Scientist: The target is a bacterial type II toxin-antitoxin system RelE/ParE family toxin.

Target sequence: MKFIETKHLLGQIHSLNERFPKIDHDWQDFEETFSVQLGISLGEGVYKFRCKNSSIPTGKSGGFRIIVKVFENKVLPLMIYSKTDISNVSKVQIITALKKVLEEL

Starting nanobody, numbered sequentially along the chain: QVQLQESGGGLVQAGGSLRLSCAASGQTSSIIVMGWFRQAPGKEREFVALIFIDDGSTYYADSVQGRFTISRDNAETTVYLQMNSLKPEDTAVYYCAAYGLSSESGLTLDVYWGQGTQVTVSS

The predicted pose of the binder on its target:
Amino acid sequence: MKFIETKHLLGQIHSLNERFPKIDHDWQDFEETFSVQLGISLGEGVYKFRCKNSSIPTGKSGGFRIIVKVFENKVLPLMIYSKTDISNVSKVQIITALKKVLEEL
Amino acid sequence: QVQLQESGGGLVQAGGSLRLSCAASGQTSSIIVMGWFRQAPGKEREFVALIFIDDGSTYYADSVQGRFTISRDNAETTVYLQMNSLKPEDTAVYYCAAYGLSSESGLTLDVYWGQGTQVTVSS
């Protein structure tokens, strides 16, 4: 599966880097180990994933979450966030993320 | 390059309906998303509706949900916006947008815009 690069996602990674300096490595590892079967379906080709947060000392509770839209053999990343910043993602937040991804091209 | 041609705009009374069309031509095989945006006088351009070409999934702004329907013609790269129960606040220039995978890498998106079609809803 190939990942589509967007300014919106790169901006989110850059913002999180201020608190989580190893996020670029964690993102690259997520891309390299990506499998749709590891995600939770949110419907309409949208999936949620856990991503390791190497910048925190312990536990998966502070890990990253990644929301993607999958179509054909491509992956469009919509969001990356820390679980401590957002506990649950709503359909409205997913639609808002998609709009921002497409508007910020 | 992709070219987009909108049609179907016009003047309609509140409560009425219009159907917009957007035909894409050129390098259309790279297009993965098409949609509609609108811009009212003195306002920023805002999202209306999107459709993913491969699976037909659709997304709508809250302000149009349940009133507008985006659809496509599978035989051609043409999308439609059926606008029902129109309100004066729907008055805007409606722009078609297409998002295509870049020909160089296939890993970034290019956006293409139509020139817009005016929709005016009178009370």

The structures and binding changes are all computed predictions, not measurements.

Explain what Y59K+L107V does to the nanobody's binding.

Colleague: It greatly impairs predicted binding. In the starting design, Y59 in CDR2 rests on target L98, while L107 in CDR3 touches target K2 and shares a backbone hydrogen bond with target E5. The mutant has no reliable binding pose, and either replacement could be responsible.

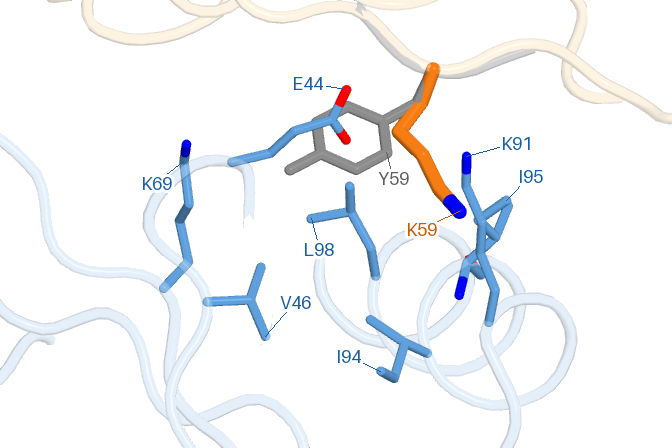
Y59K near target K69, I95 and L98, with the old side chain gray, the new one orange and target residues blue. Dashes in these pictures mark polar contacts in a single prediction; a bond that most other predictions lack is treated as absent in the text.

Scientist: Say whether F52Y hurts or helps.

Colleague: It hurts badly in the prediction, leaving no dependable pose. F52 in CDR2 nestles among target K69, F71 and L98. Tyrosine adds only a hydroxyl, which suggests that this largely nonpolar spot has no room or partner for one.

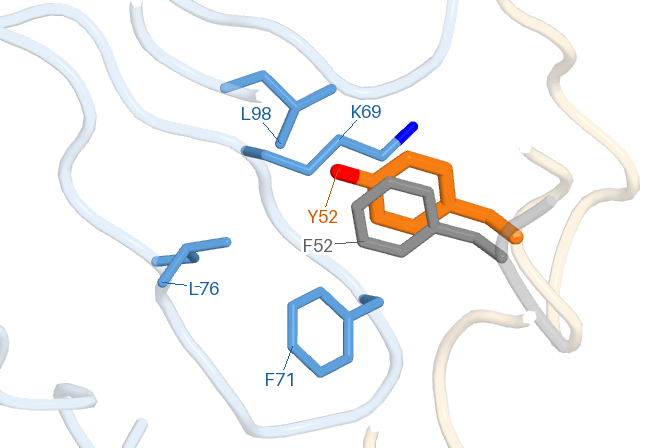
F52Y with target K69, F71, L76 and L98.

Scientist: If L109Y were made, would binding suffer?

Colleague: Yes, predicted binding would suffer severely. L109 in CDR3 lies against target I4 and L105, whereas the mutant cannot be placed with confidence. A bulkier ring with a polar tip may fit poorly between these aliphatic side chains.

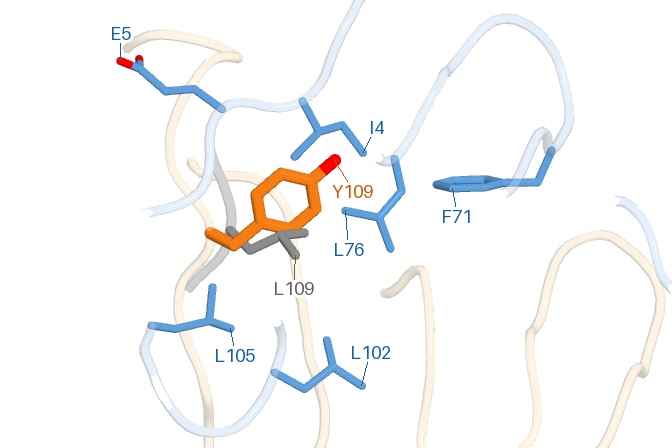
L109Y with target I4, L76, L102 and L105.

Scientist: What does Y99I do?

Colleague: It leaves predicted binding about unchanged. Y99 in CDR3 covers target L102 and L105. Isoleucine reaches only L102, but the nanobody's V111 picks up L105, perhaps compensating. The starting design remains the running best.

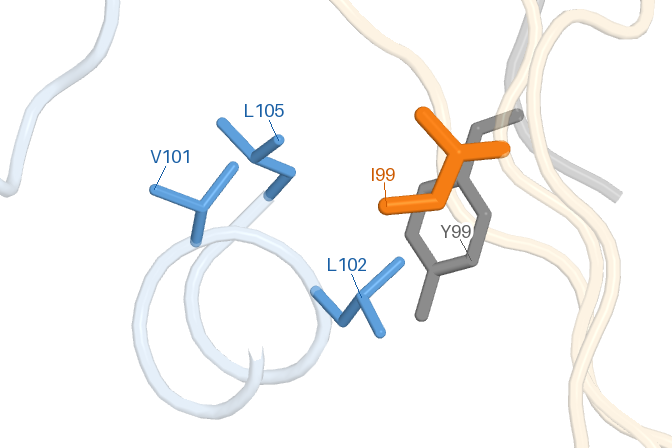
Y99I with target V101, L102 and L105.

Scientist: Does Y99F hurt or help?

Colleague: It helps predicted binding and becomes the running best. Phenylalanine keeps both target contacts, L102 and L105. These helix leucines probably favor a ring that retains tyrosine's reach without its polar hydroxyl.

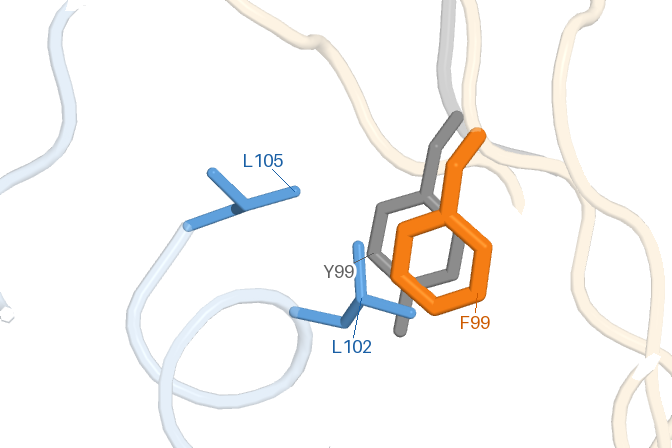
Y99F with target L102 and L105.

Scientist: Would binding suffer with L50D+F99W+L101Y?

Colleague: Yes, it is predicted to suffer greatly, with no convincing pose. Before the change, L50 in CDR2 meets target L98 and L102, F99 meets target L102 and L105, and L101 in CDR3 meets target I4. A charge among leucines could be costly, as could the larger rings, but their effects cannot be separated.

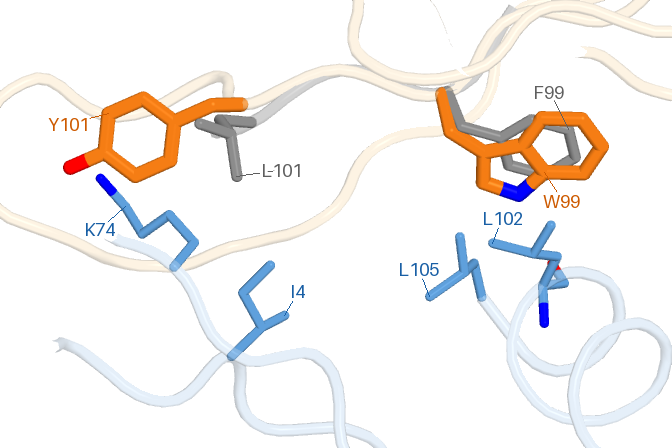
L101Y and F99W with target I4, K74, L102 and L105.

Scientist: Explain the effect of L50V+F99Q+T108F.

Colleague: Predicted binding falls sharply, and no pose is trustworthy. Shortening L50 and making F99 polar may weaken their hold on the target's leucines. T108 in CDR3 only grazes target I4 and E5, so a ring there might also crowd the interface.

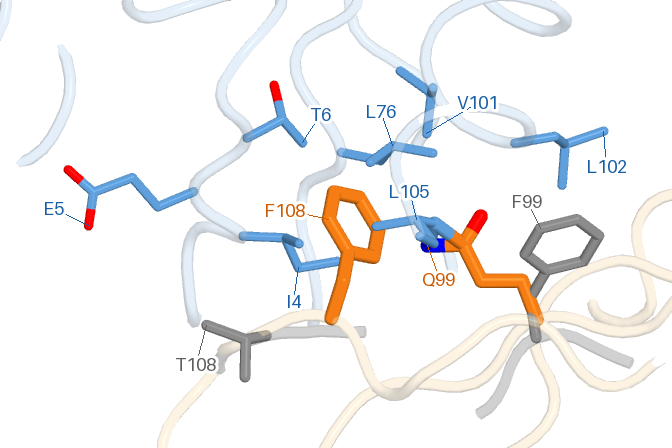
T108F and F99Q with target I4, E5, L102 and L105.

Scientist: Is S57H+Y59K+L107V a help or a hindrance?

Colleague: A major hindrance in the prediction, again without a reliable pose. In the running best, S57 in CDR2 hydrogen-bonds to target K69, and Y59 contacts target L98 and hydrogen-bonds to the target's backbone at E44. Y59K+L107V is already damaging, so this says little about histidine itself.

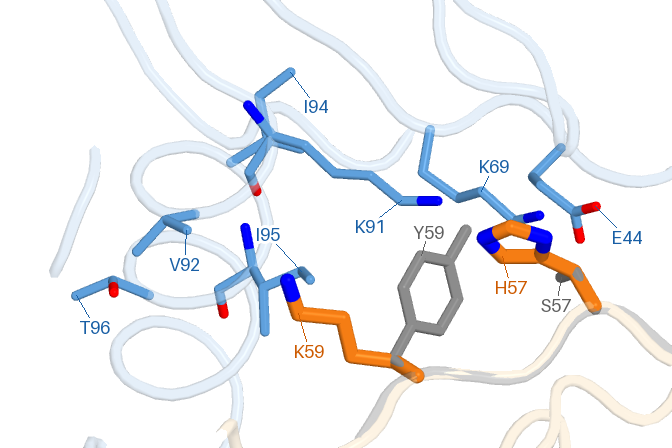
Y59K and S57H with target E44, K69 and I95.

Scientist: If I32H were made, would binding suffer?

Colleague: Yes, predicted binding would weaken. Position 32 in CDR1 touches target F71 with either side chain, so no lost contact explains it. The more polar histidine may be a poorer partner for that ring.

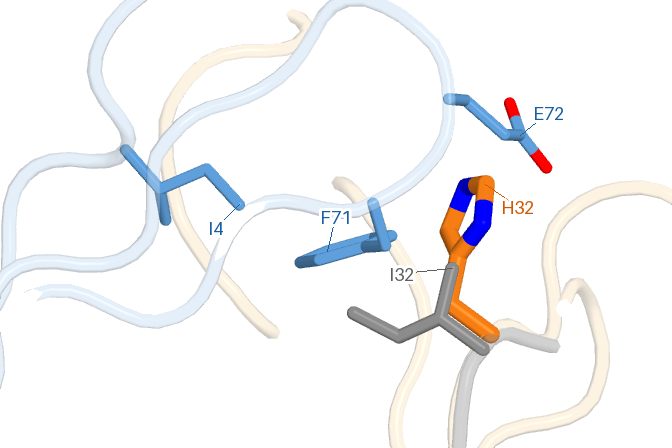
I32H with target I4, F71 and E72.

Scientist: What does F52E do to binding?

Colleague: It severely impairs predicted binding and leaves the pose uncertain. Glutamate could in principle pair with target K69, but it gives up the ring that also packs against target F71 and L98. Together with F52Y, this suggests a need for a nonpolar side chain.

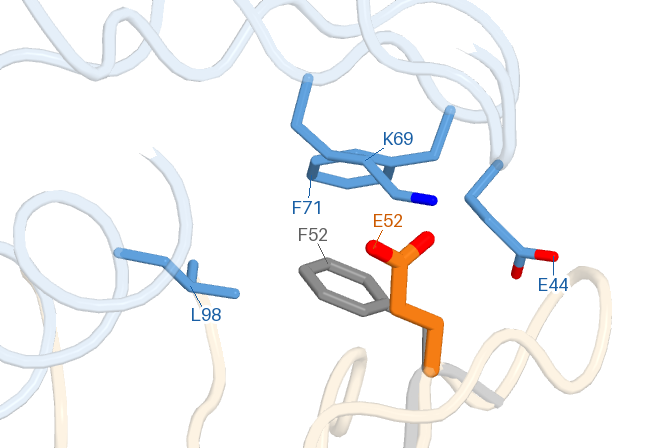
F52E with target E44, K69, F71 and L98.

Scientist: Say whether D54E+D55W hurts or helps.

Colleague: It hurts greatly in the prediction, with no credible pose. In CDR2, D54 lies against target F71 and E72, and D55 forms a salt bridge with target K69. Tryptophan cannot preserve that charge pair, a plausible cause, though D54E may contribute.

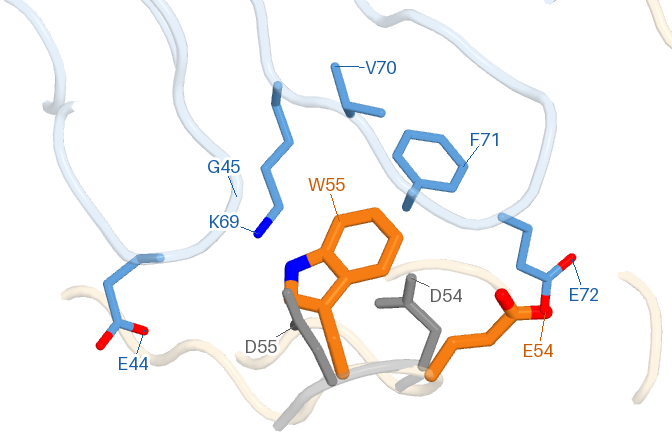
D55W and D54E with target K69, F71 and E72.

Scientist: Would V33I+T58A+G106R make binding suffer?

Colleague: No, predicted binding would improve, making this the running best. In CDR1, V33 only brushes target L102, whereas isoleucine packs against it, and the nanobody's L50 loses that contact. Position 58 in CDR2 skims target E44 before and after. In CDR3, G106 grazes target K74, while arginine finds no stable partner in this mutant. This comparison alone cannot assign credit.

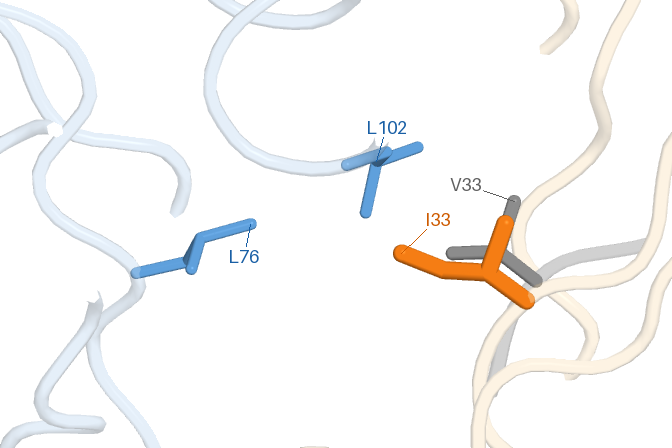
V33I with target L76 and L102.

Scientist: Explain what the reversal, I33V, does.

Colleague: It impairs predicted binding, so I33 stays. Valine once more scarcely reaches target L102. This isolates a benefit from isoleucine, probably because its extra carbon closes the gap to the helix.

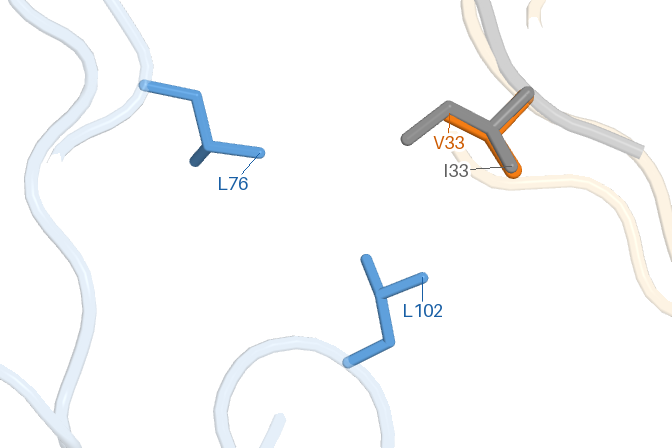
I33V with target L76 and L102.

Scientist: Does E104G help or hurt?

Colleague: It helps predicted binding and joins the running best. Neither residue at this CDR3 position holds a contact with the target. Elsewhere, the nanobody's S57 gains packing against target E44, while Y59 loses its hydrogen bond to that residue's backbone. These shifts do not clearly explain the gain.

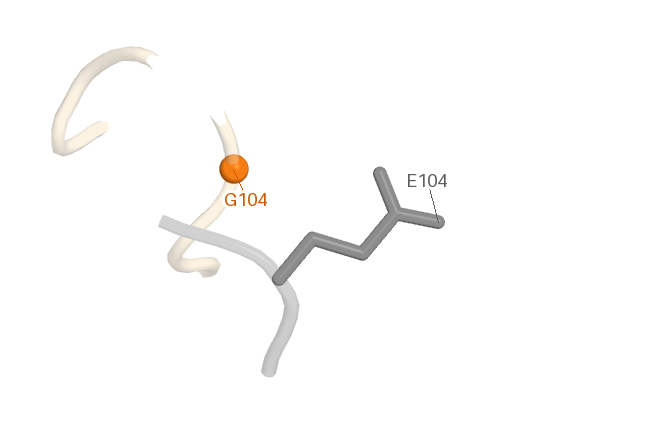
E104G, with no target residue close enough to be drawn.

Scientist: If S103P were made, would binding suffer?

Colleague: No, it is predicted to hold about steady. Neither serine nor proline at this CDR3 position engages the target consistently, and the loop seems to tolerate the stiffer residue. The running best keeps serine.

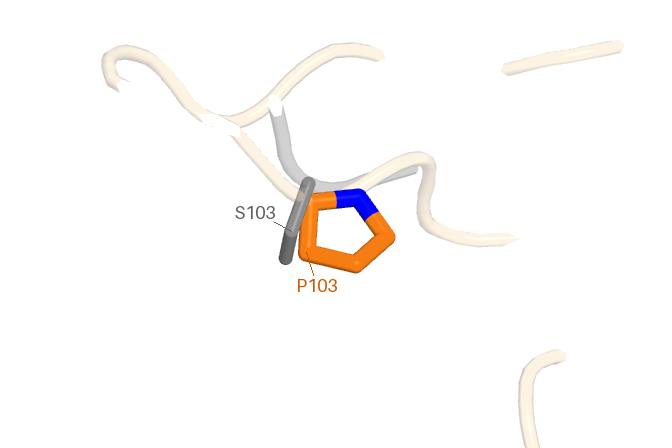
S103P, with no target residue close enough to be drawn.

Scientist: What does D54A+V111A do?

Colleague: It enhances predicted binding and becomes the running best. D54 touches target F71 and E72 and hydrogen-bonds to the E72 backbone, but also brings two negative charges close together. Alanine keeps only the packing on E72. Position 111 in CDR3 grazes target L105 either way. Relief of repulsion may outweigh the lost contacts, although neither replacement is isolated.

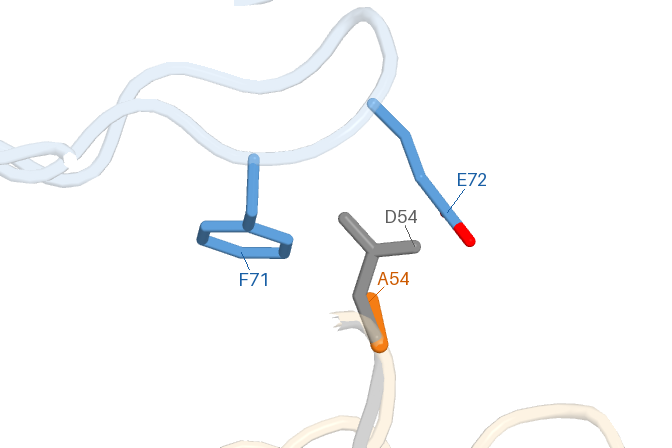
D54A with target F71 and E72.

Scientist: Say whether T108R hurts or helps.

Colleague: Neither, as predicted binding is about the same. Threonine lightly touches target I4 and E5, while arginine packs against E5 and forms a salt bridge with it. The cost of desolvating and ordering arginine may offset that pairing. The running best keeps T108.

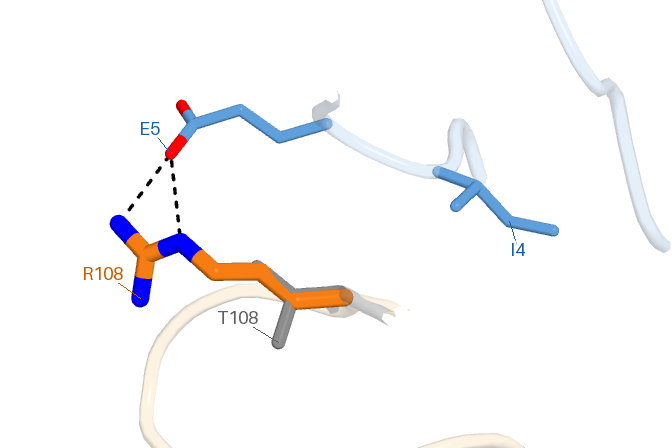
T108R with target I4 and E5.

Scientist: Would binding suffer with Y59K+L101W+L107K?

Colleague: Yes, predicted binding would drop steeply, with no dependable pose. In the running best, Y59 rests on target L98, L101 and L107 both contact target I4 and K74, and L107 retains its backbone bond to target E5. Lysine at 107 might repel K74, and tryptophan might crowd the site. Every mutant containing Y59K fares badly, but each also changes L107, so blame remains unresolved.

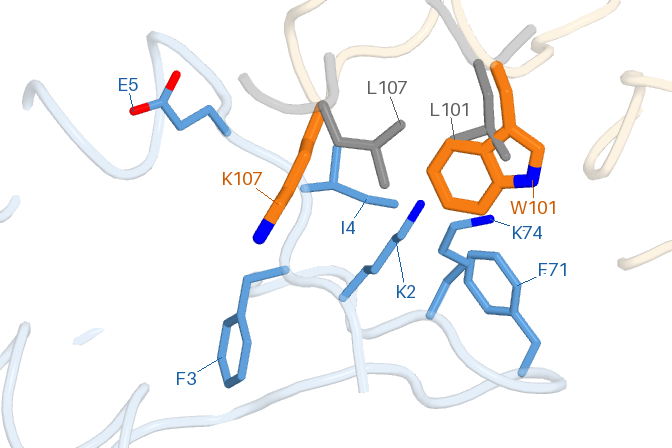
L107K and L101W with target K2, I4, E5 and K74.

Scientist: Which design is best overall?

Colleague: The one carrying V33I+D54A+T58A+Y99F+E104G+G106R+V111A. It has a confidently modelled interface and is predicted to bind far better than the start.

Its sequence: QVQLQESGGGLVQAGGSLRLSCAASGQTSSIIIMGWFRQAPGKEREFVALIFIADGSAYYADSVQGRFTISRDNAETTVYLQMNSLKPEDTAVYYCAAFGLSSGSRLTLDAYWGQGTQVTVSS

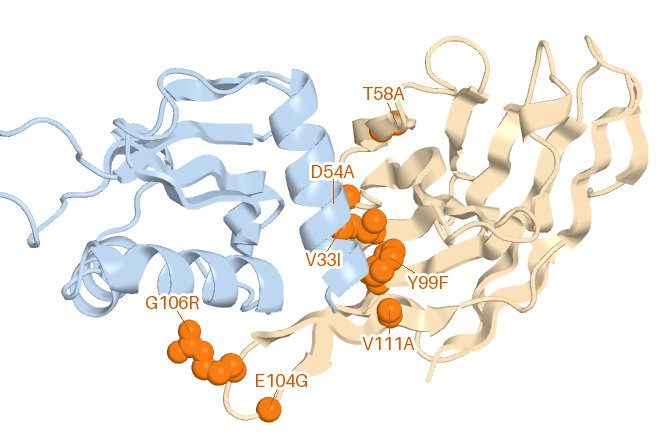
The final complex, with the target pale blue, the nanobody pale orange and side chains that differ from the start as orange spheres.

Scientist: What does this target want from a binder?

Colleague: The predictions favor closely fitted nonpolar side chains. Against the target's helix, I33 reaches L102, F99 covers L102 and L105, and L50 and Y59 meet L98, while framework F47 rests on target K99. F52 sits among target K69, F71, L76 and L98, and I32 also touches F71. The nanobody's L101, L107 and L109 gather around target I4.

Polar contacts complete the modelled interface: D55 and S57 pair with target K69, and the L107 backbone bonds to target E5. R106 also forms a salt bridge with E5 in the final design, though its own contribution is untested. The best design has small, uncharged residues at 54, beside target E72, and at 104.

The predictions argue against polar replacements at 32 and 52, tyrosine at 109 and shortening I33. Combinations that put charge or bulk into the nonpolar contacts, or remove the D55 charge, also fare poorly, and an added salt bridge does not guarantee a predicted gain.